User: The target is a putative transcriptional regulator from Microscilla, possibly just one domain of it. Where does this nanobody sit on it?

Target: MNTVEQIIEKIKQIRKERKIKQEALAKAIGVTTGQYSHYETLKTEISLSNFLKILAYFEMSVKDFFMLDSATISKENLDEVIQRLESLRDGNE

Starting nanobody: QVQLVESGGGSVQAGGSLRLSCAASGSISSFFALGWYRQAPGKQRELVAAIWFDDIPNYADFVKGRFTISRDNAKNTVYLQMNSLKPEDTAVYYCKAMKLSGGSDLGWDHYWGQGTQVTVSS

The two are predicted to dock like this:
């Protein structure tokens, strides 16, 4: 499976896990449902811009998107990172 | 560093209109997305409308064509035109901006205004 296939499979996985229909994601990023289906079936390669809109919709950084496959962050460490980020955000407000 | 200041809220009777404005302290052309959220008492904050960097809008289903989001890069301002207002639209409306953060993780920086009250009486 090449890199583009791996990215698309991961997008499909996250969408399905969150129970998001293709129509809803297509609407959010501003494409037709048919065009979005072509991204998921690899009939049309997704643009970098639309990829970033999908990540923004998922509220995921590029780093988080790729690291979900690596298992480099345990759940315990992830909770600590989240708590630290929330503390820094609140202290900056 | 970025400040967002909402204005244009107020009280209006059902069927009326309001135009919300959100002025940014910096250039809005650098933001990946701009938008409006609302929070009614006892409810969670919810998306109302957003506009992507390429001017593609996205609206919540409850909007049903009643609201229009737009932006003016020269004035560093984003707008929400609200028509055919209903009592259910009563909420505090928040401006939100979203910027791709620098650094190695390419994450998202979020900026919020302090909110403006919209009250729609029957």
């Amino acid at each position: 499976m090449n890199t583009v296939e791996q990215i698309i499979e991961k997008i499909k996985q996250i969408r399905k896990e969150r129970k998001i229909k293709q129509e809803a994601l297509a609407k959010a990023i501003g494409v037709t449902t048919g065009q979005y289906s072509h991204y998921e079936t690899l009939k049309t390669e997704i643009s970098l811009s639309n990829f970033l809109k999908i990540l923004a919709y998922f509220e995921m950084s590029v780093k988080d998107f790729f690291m979900l496959d690596s298992a480099t962050i345990s759940k315990e460490n992830l909770d600590e990172v989240i708590q630290r980020l929330e503390s820094l955000r609140d202290g900056n407000e | 560093q970025v400040q967002l200041v909402e204005s244009g809220g107020g009280s209006v009777q059902a069927g009326g209109s309001l135009r919300l404005s959100c002025a940014a302290s910096g250039s809005i052309s650098s933001f990946f997305a701009l938008g409006w959220y609302r929070q009614a008492p006892g409810k969670q904050r919810e998306l109302v409308a957003a506009i992507w960097f390429d001017d593609i809008p996205n609206y919540a289903d409850f909007v049903k064509g009643r609201f229009t989001i737009s932006r003016d890069n020269a004035k560093n301002t984003v707008y929400l035109q609200m028509n055919s207002l209903k009592p259910e639209d009563t909420a505090v409306y928040y401006c939100k901006a979203m910027k791709l953060s620098g650094g190695s993780d390419l994450g998202w920086d979020h900026y919020w205004g302090q909110g403006t009250q919209v009250t729609v009486s029957s």

Reply: The site is mostly helical, centred on target residues K27 to G30 and S49 to K63. Every structure and outcome here is a computational prediction, with no laboratory measurement behind it. Numbering runs sequentially along each chain, without an antibody scheme, and all mutations are in the binder. Each trial builds on the best design so far, the incumbent.

User: Is W52->Y with I56->T an upgrade over the starting design?

Reply: No, it's a predicted downgrade. In CDR2, binder W52 hydrogen-bonds to the backbone of target A28 and rests against target I29, K53 and A56, while binder I56 only grazes the surface. The variant has no reliable pose, and neither mutation can be blamed alone.

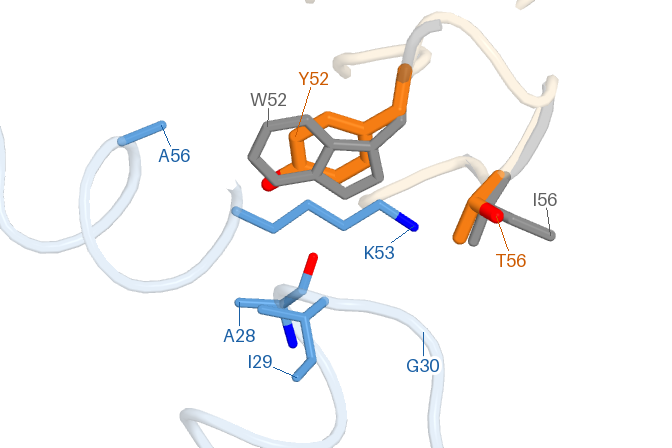
W52->Y and I56->T near target A28, I29 and K53, with old side chains gray, new ones orange and target residues blue. Each close-up shows one of several predicted models, with close polar atoms joined by dashes; the text follows the consensus of the predictions, so the two can differ.

User: Does W52->Q alone make a better binder?

Reply: No, it's predicted to be a poorer one, with no dependable placement. Glutamine can still donate a hydrogen bond, which suggests that tryptophan's broad ring matters here.

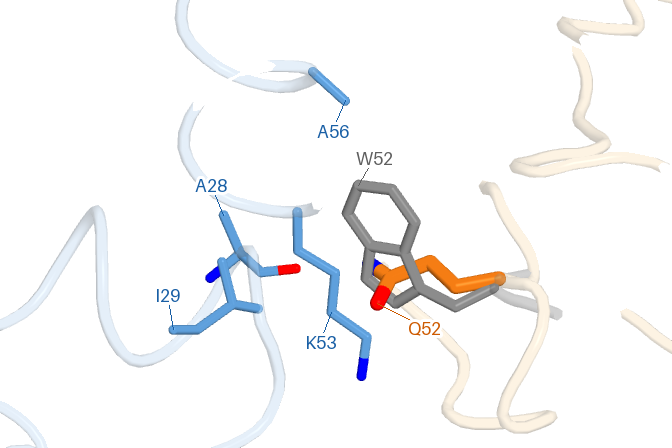
W52->Q beside target A28, I29, K53 and A56.

User: Does G102->R damage the interface?

Reply: No, it's predicted to benefit binding, and it joins the incumbent. The CDR3 glycine has no stable contact, whereas arginine forms a salt bridge with target D90, despite the like charge of target R89 nearby. Binder L100 and S101 also engage target R89, and binder L106 meets target L85, so the bridge may settle the loop against that helix.

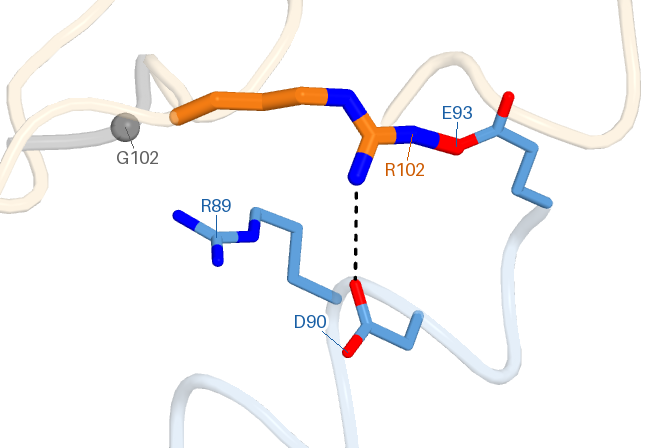
G102->R near target R89, D90 and E93.

User: Are W52->Y, N58->F and G103->L together an upgrade?

Reply: No, they're a large predicted downgrade. In the incumbent, binder W52 and N58 both touch target A28, and binder G103 brushes target R89. The variant cannot be placed reliably, so lost tryptophan packing and crowding by the larger residues are only possibilities.

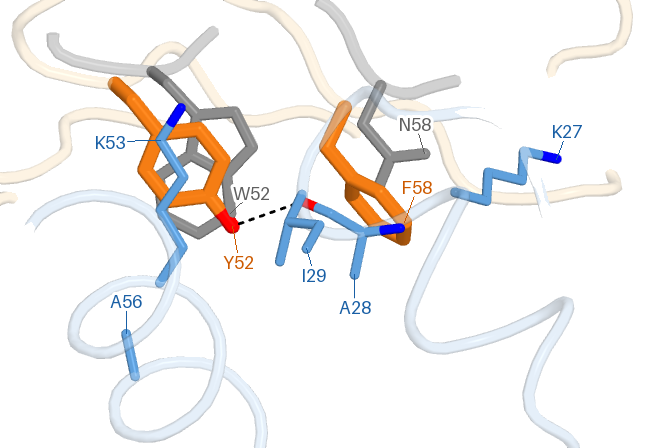
W52->Y and N58->F near target K27, A28 and I29.

User: Is the version with L100->F, R102->I and D105->L a better binder?

Reply: No, it's predicted to be far poorer. Binder L100 lies against target L52 and R89, and binder D105 pairs its backbone with target V62 and K63. No clear pose emerges afterwards. Isoleucine cannot keep the salt bridge to target D90, though any of these CDR3 mutations could contribute.

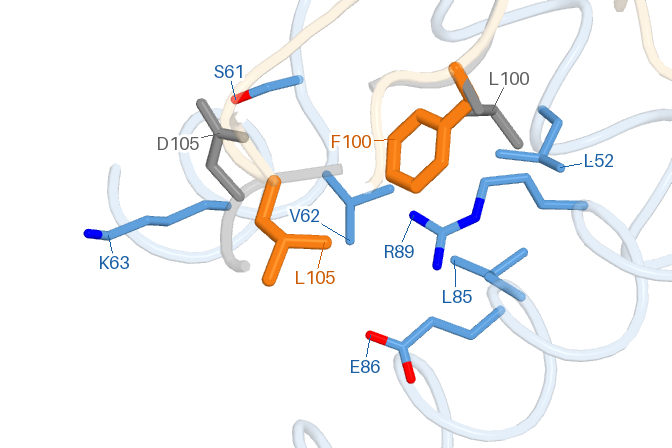
L100->F and D105->L near target L52, V62, K63 and R89.

User: Do F32->Q and W52->E harm the interface?

Reply: Yes, predicted binding suffers badly. Binder F32, in CDR1, covers target L52, K53 and A56, sharing the last two with binder W52. Two polar replacements probably leave this patch poorly covered, but there is no trustworthy pose to inspect.

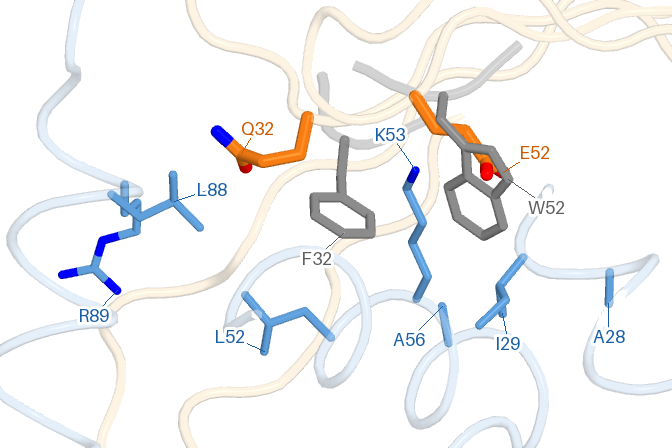
F32->Q and W52->E near target I29, L52, K53 and A56.

User: Is combining W52->E, G103->I and D105->S an upgrade?

Reply: No, it's a steep predicted downgrade, without a settled pose. Glutamate's side chain cannot donate the hydrogen bond to target A28 and likely suits target I29 poorly. The CDR3 mutations, near target R89 and K63, may add to the cost.

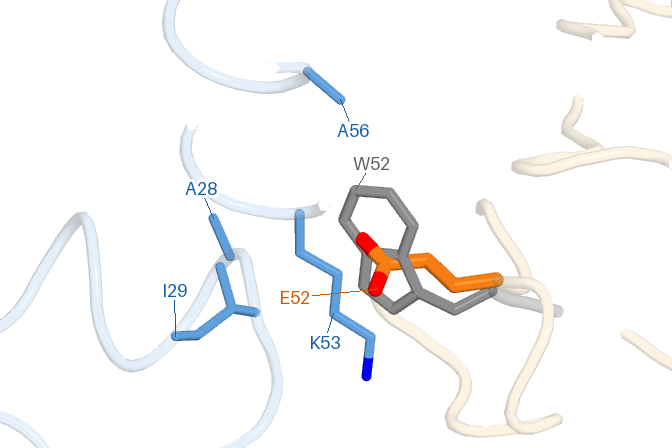
W52->E beside target A28, I29, K53 and A56.

User: Do L100->M and H110->I give a better binder?

Reply: Yes, it's the better binder in prediction, and both are kept. Methionine preserves leucine's contacts with target L52 and R89. Isoleucine just reaches target E59, where histidine has no steady contact. Target E59 also gains a salt bridge with binder K96 and packing from binder W108, so the benefit may be indirect.

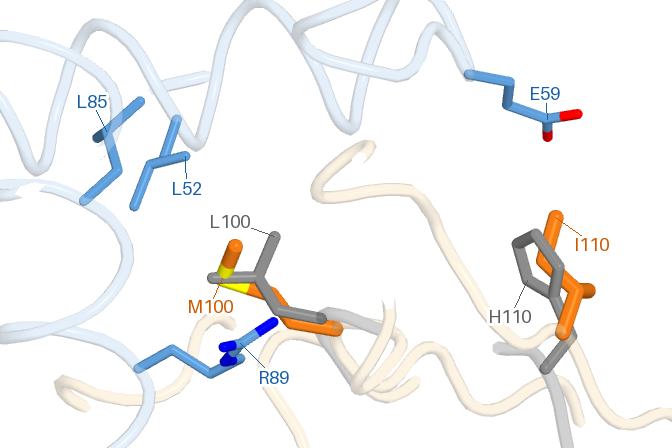
L100->M and H110->I near target L52, E59 and R89.

User: Do I56->T, N58->I and M98->Q damage the interface?

Reply: No, binding is expected to benefit, and all three carry forward. Binder T56 stays peripheral, and binder I58 leans on target A28 as asparagine does. Binder Q98 keeps methionine's contact with target A56 and adds a hydrogen bond to its backbone. Elsewhere, binder W108 gains a hydrogen bond to target L55's backbone and packing on target M60, while binder F53 reaches target N92. The added bonds plausibly help, though no mutation is isolated.

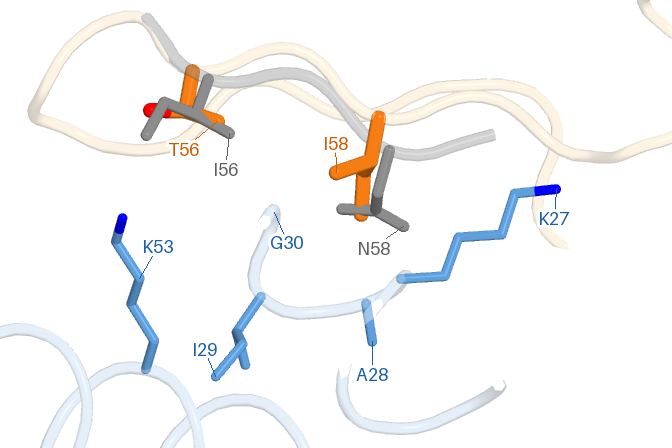
N58->I and I56->T near target A28, G30 and K53.

User: Are S30->A, D54->R and S101->D an upgrade?

Reply: No, they're a large predicted downgrade. Binder A30 rests on target E93, and binder D101 retains the backbone hydrogen bond to target R89. However, binder D54's salt bridge with target K53 disappears, and arginine finds no stable partner. That charge reversal is a likely cause, even though binder D55 takes over the bridge.

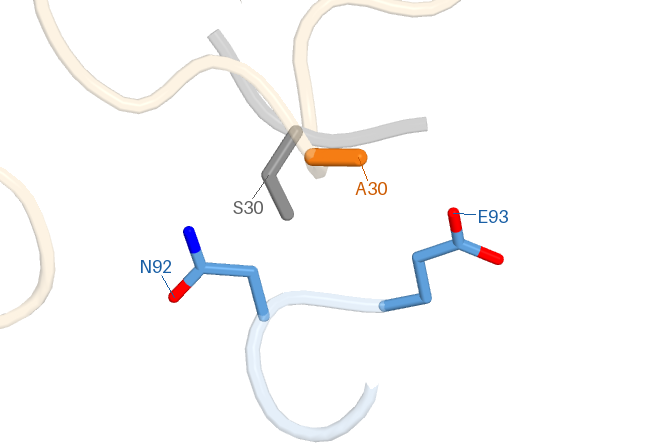
S30->A beside target N92 and E93.

User: Is the F31->M and F32->T version a better binder?

Reply: Yes, it's predicted to be better and becomes the incumbent. Binder position 31 has no lasting contact either way. Binder T32 keeps target L52 but gives up target K53 and A56. Meanwhile, binder F53 gains target S49 and L52, and binder W108 also reaches target L52. The smaller residue may let these rings close in.

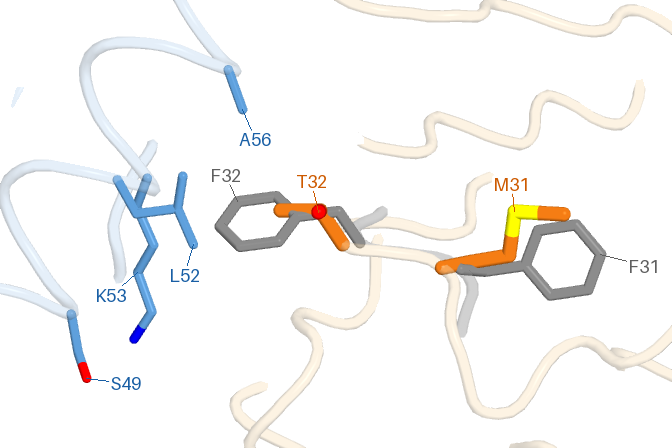
F31->M and F32->T near target S49, L52, K53 and A56.

User: Do W52->Y and W108->I hurt the interface?

Reply: Yes, modelled binding suffers greatly. Tyrosine keeps the hydrogen bond to target A28 but loses target A56. Binder W108 spans target L52, L55, A56, E59 and M60 and hydrogen-bonds to the backbone there, whereas isoleucine touches only target E59. The backbone bonds from binder D105 and L106 also vanish, suggesting that this tryptophan anchors CDR3.

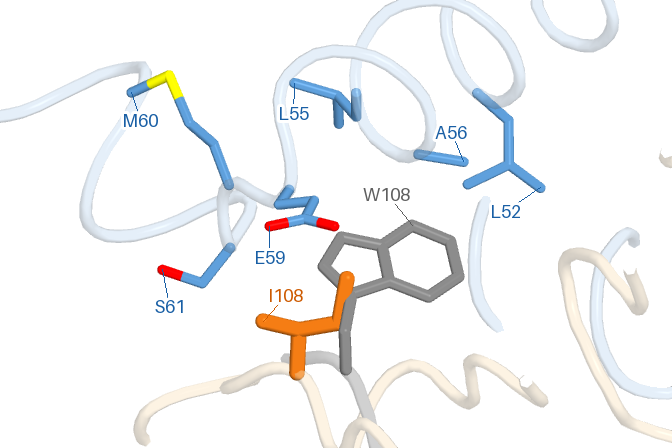
W108->I among target L52, L55, A56, E59 and M60.

User: Would F53->S, T56->N and L106->M be an upgrade?

Reply: No, a major downgrade is predicted. Binder F53 contacts target S49, L52, K53 and N92, and serine holds none of them. Binder T32 also loses target L52. Binder N56 adds a hydrogen bond to target G30's backbone, and binder M106 keeps leucine's contacts except target I82. Lost packing seems to outweigh the new bond.

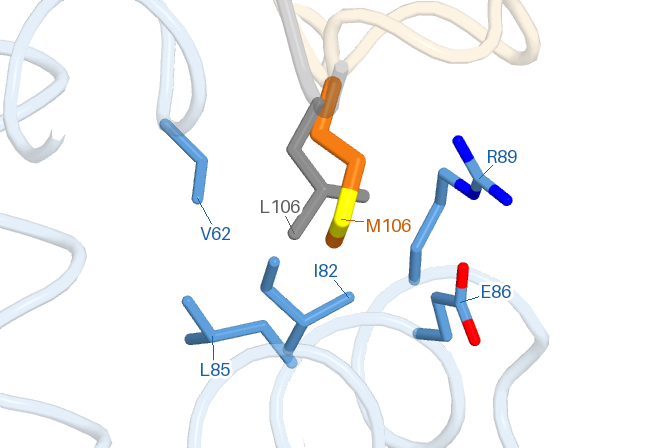
L106->M near target V62, I82, L85 and E86.

User: Do S30->G and W108->I make a better binder?

Reply: No, it's computed to be much poorer. Glycine loses serine's contact with target E93, and isoleucine retains only target E59 and M60. Backbone pairing with target V62 breaks again, this time with binder W52 intact, which strengthens the case for binder W108 as an anchor.

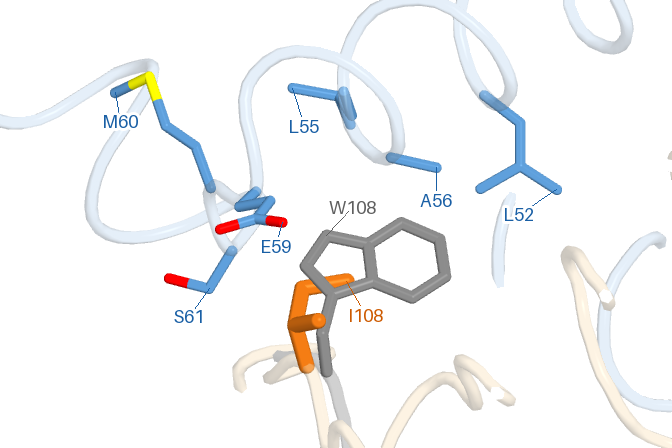
W108->I beside target L55, E59 and M60.

User: Do T32->A, I58->E and G107->Y damage the interface?

Reply: Yes, predicted binding suffers severely. Binder T32 touches target L52, binder I58 touches target A28, and binder G107 skims target S61. Reduced packing, a misplaced charge or a crowded loop could each matter, but without a credible pose the cause stays open.

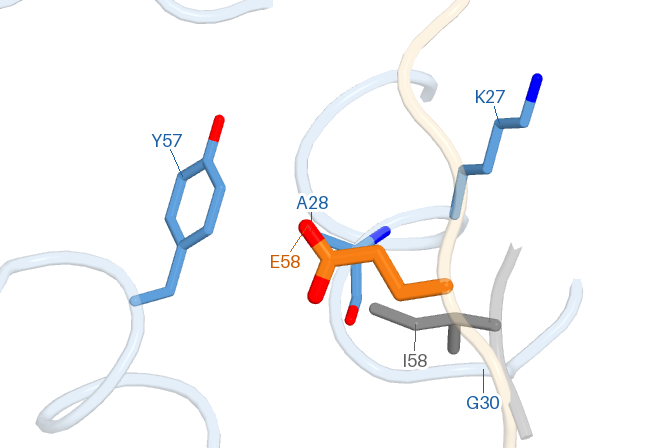
I58->E near target K27, A28, G30 and Y57.

User: Is S30->T an upgrade?

Reply: No, it's predicted to be a sideways move, so the incumbent stays. Threonine drops serine's contact with target E93, which suggests that this CDR1 contact contributes little.

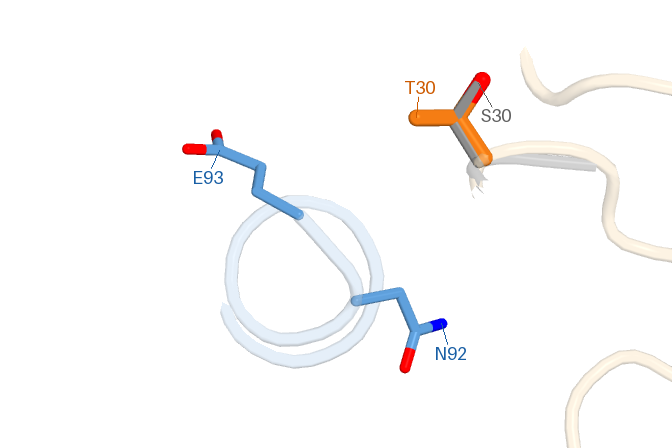
S30->T beside target N92 and E93.

User: Is the version with T32->F, M100->L and G103->S a better binder?

Reply: No, it's expected to be far poorer. Binder F32 regains target K53 and A56, but binder F53 loses target L52 and N92. Binder L100 and S103 make no steady contact, whereas binder M100 reaches target L52 and R89. Both restored residues pack in earlier designs, so their fit probably depends on their neighbours.

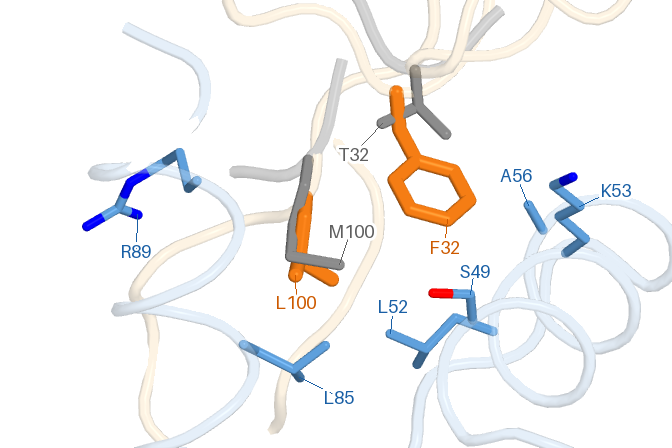
T32->F and M100->L near target L52, K53, A56 and R89.

User: Do W52->Y and I58->F harm the interface?

Reply: Yes, predicted binding falls sharply. Tyrosine still hydrogen-bonds to target A28 and touches target K53, but loses target I29 and A56. Binder F58 adds target K27 to its contact with target A28, and binder I110 slips off target E59. These modest shifts don't fully explain so large a drop.

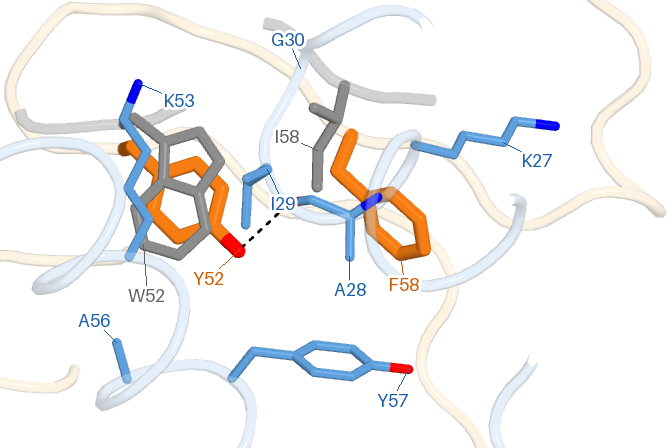
W52->Y and I58->F near target K27, A28, I29 and A56.

User: Which design is best overall?

Reply: It carries F31->M, F32->T, I56->T, N58->I, M98->Q, L100->M, G102->R and H110->I. It is predicted to bind far better than the start, with a confidently modelled interface.

Final nanobody: QVQLVESGGGSVQAGGSLRLSCAASGSISSMTALGWYRQAPGKQRELVAAIWFDDTPIYADFVKGRFTISRDNAKNTVYLQMNSLKPEDTAVYYCKAQKMSRGSDLGWDIYWGQGTQVTVSS

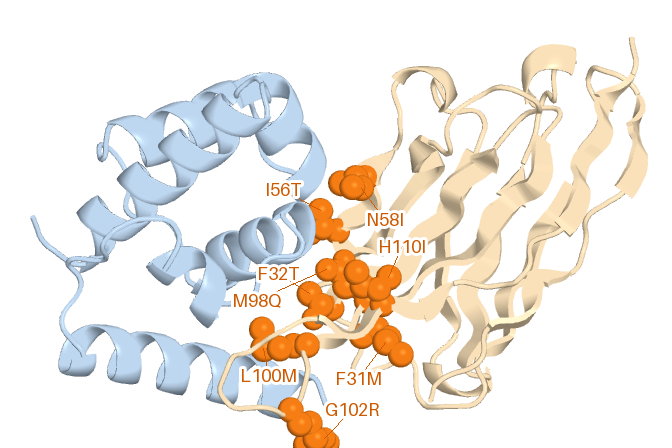
The whole final complex, with the target pale blue, the binder pale orange and side chains that differ from the start as orange spheres.

User: What does this target want from a binder?

Reply: The predictions favor three binder aromatics, W52, F53 and W108, around the helix bearing target L52, K53 and A56. Both tryptophans combine broad packing with hydrogen bonds to the target backbone. Beside them, the favored binder has a small T32, a flexible nonpolar M100, I58 against target A28 and Q98 bonding to target A56, although each arrives with other mutations. Binder D105 and L106 pair their backbones with target V62, and the leucine also packs against target I82 and L85.

Around this core, the predictions favor complementary charges: binder D54 with target K53, binder D61 with target K27, and binder K96 with target E59. Binder R102, the only gain traced to a single mutation, pairs first with target D90 and in the final design with target E93.

They argue against replacing either tryptophan, even with tyrosine at binder position 52. On the weaker evidence of combined mutations, they also discourage shrinking binder F53, reversing the charge of binder D54, restoring bulk at binder position 32 and enlarging binder G103 or G107.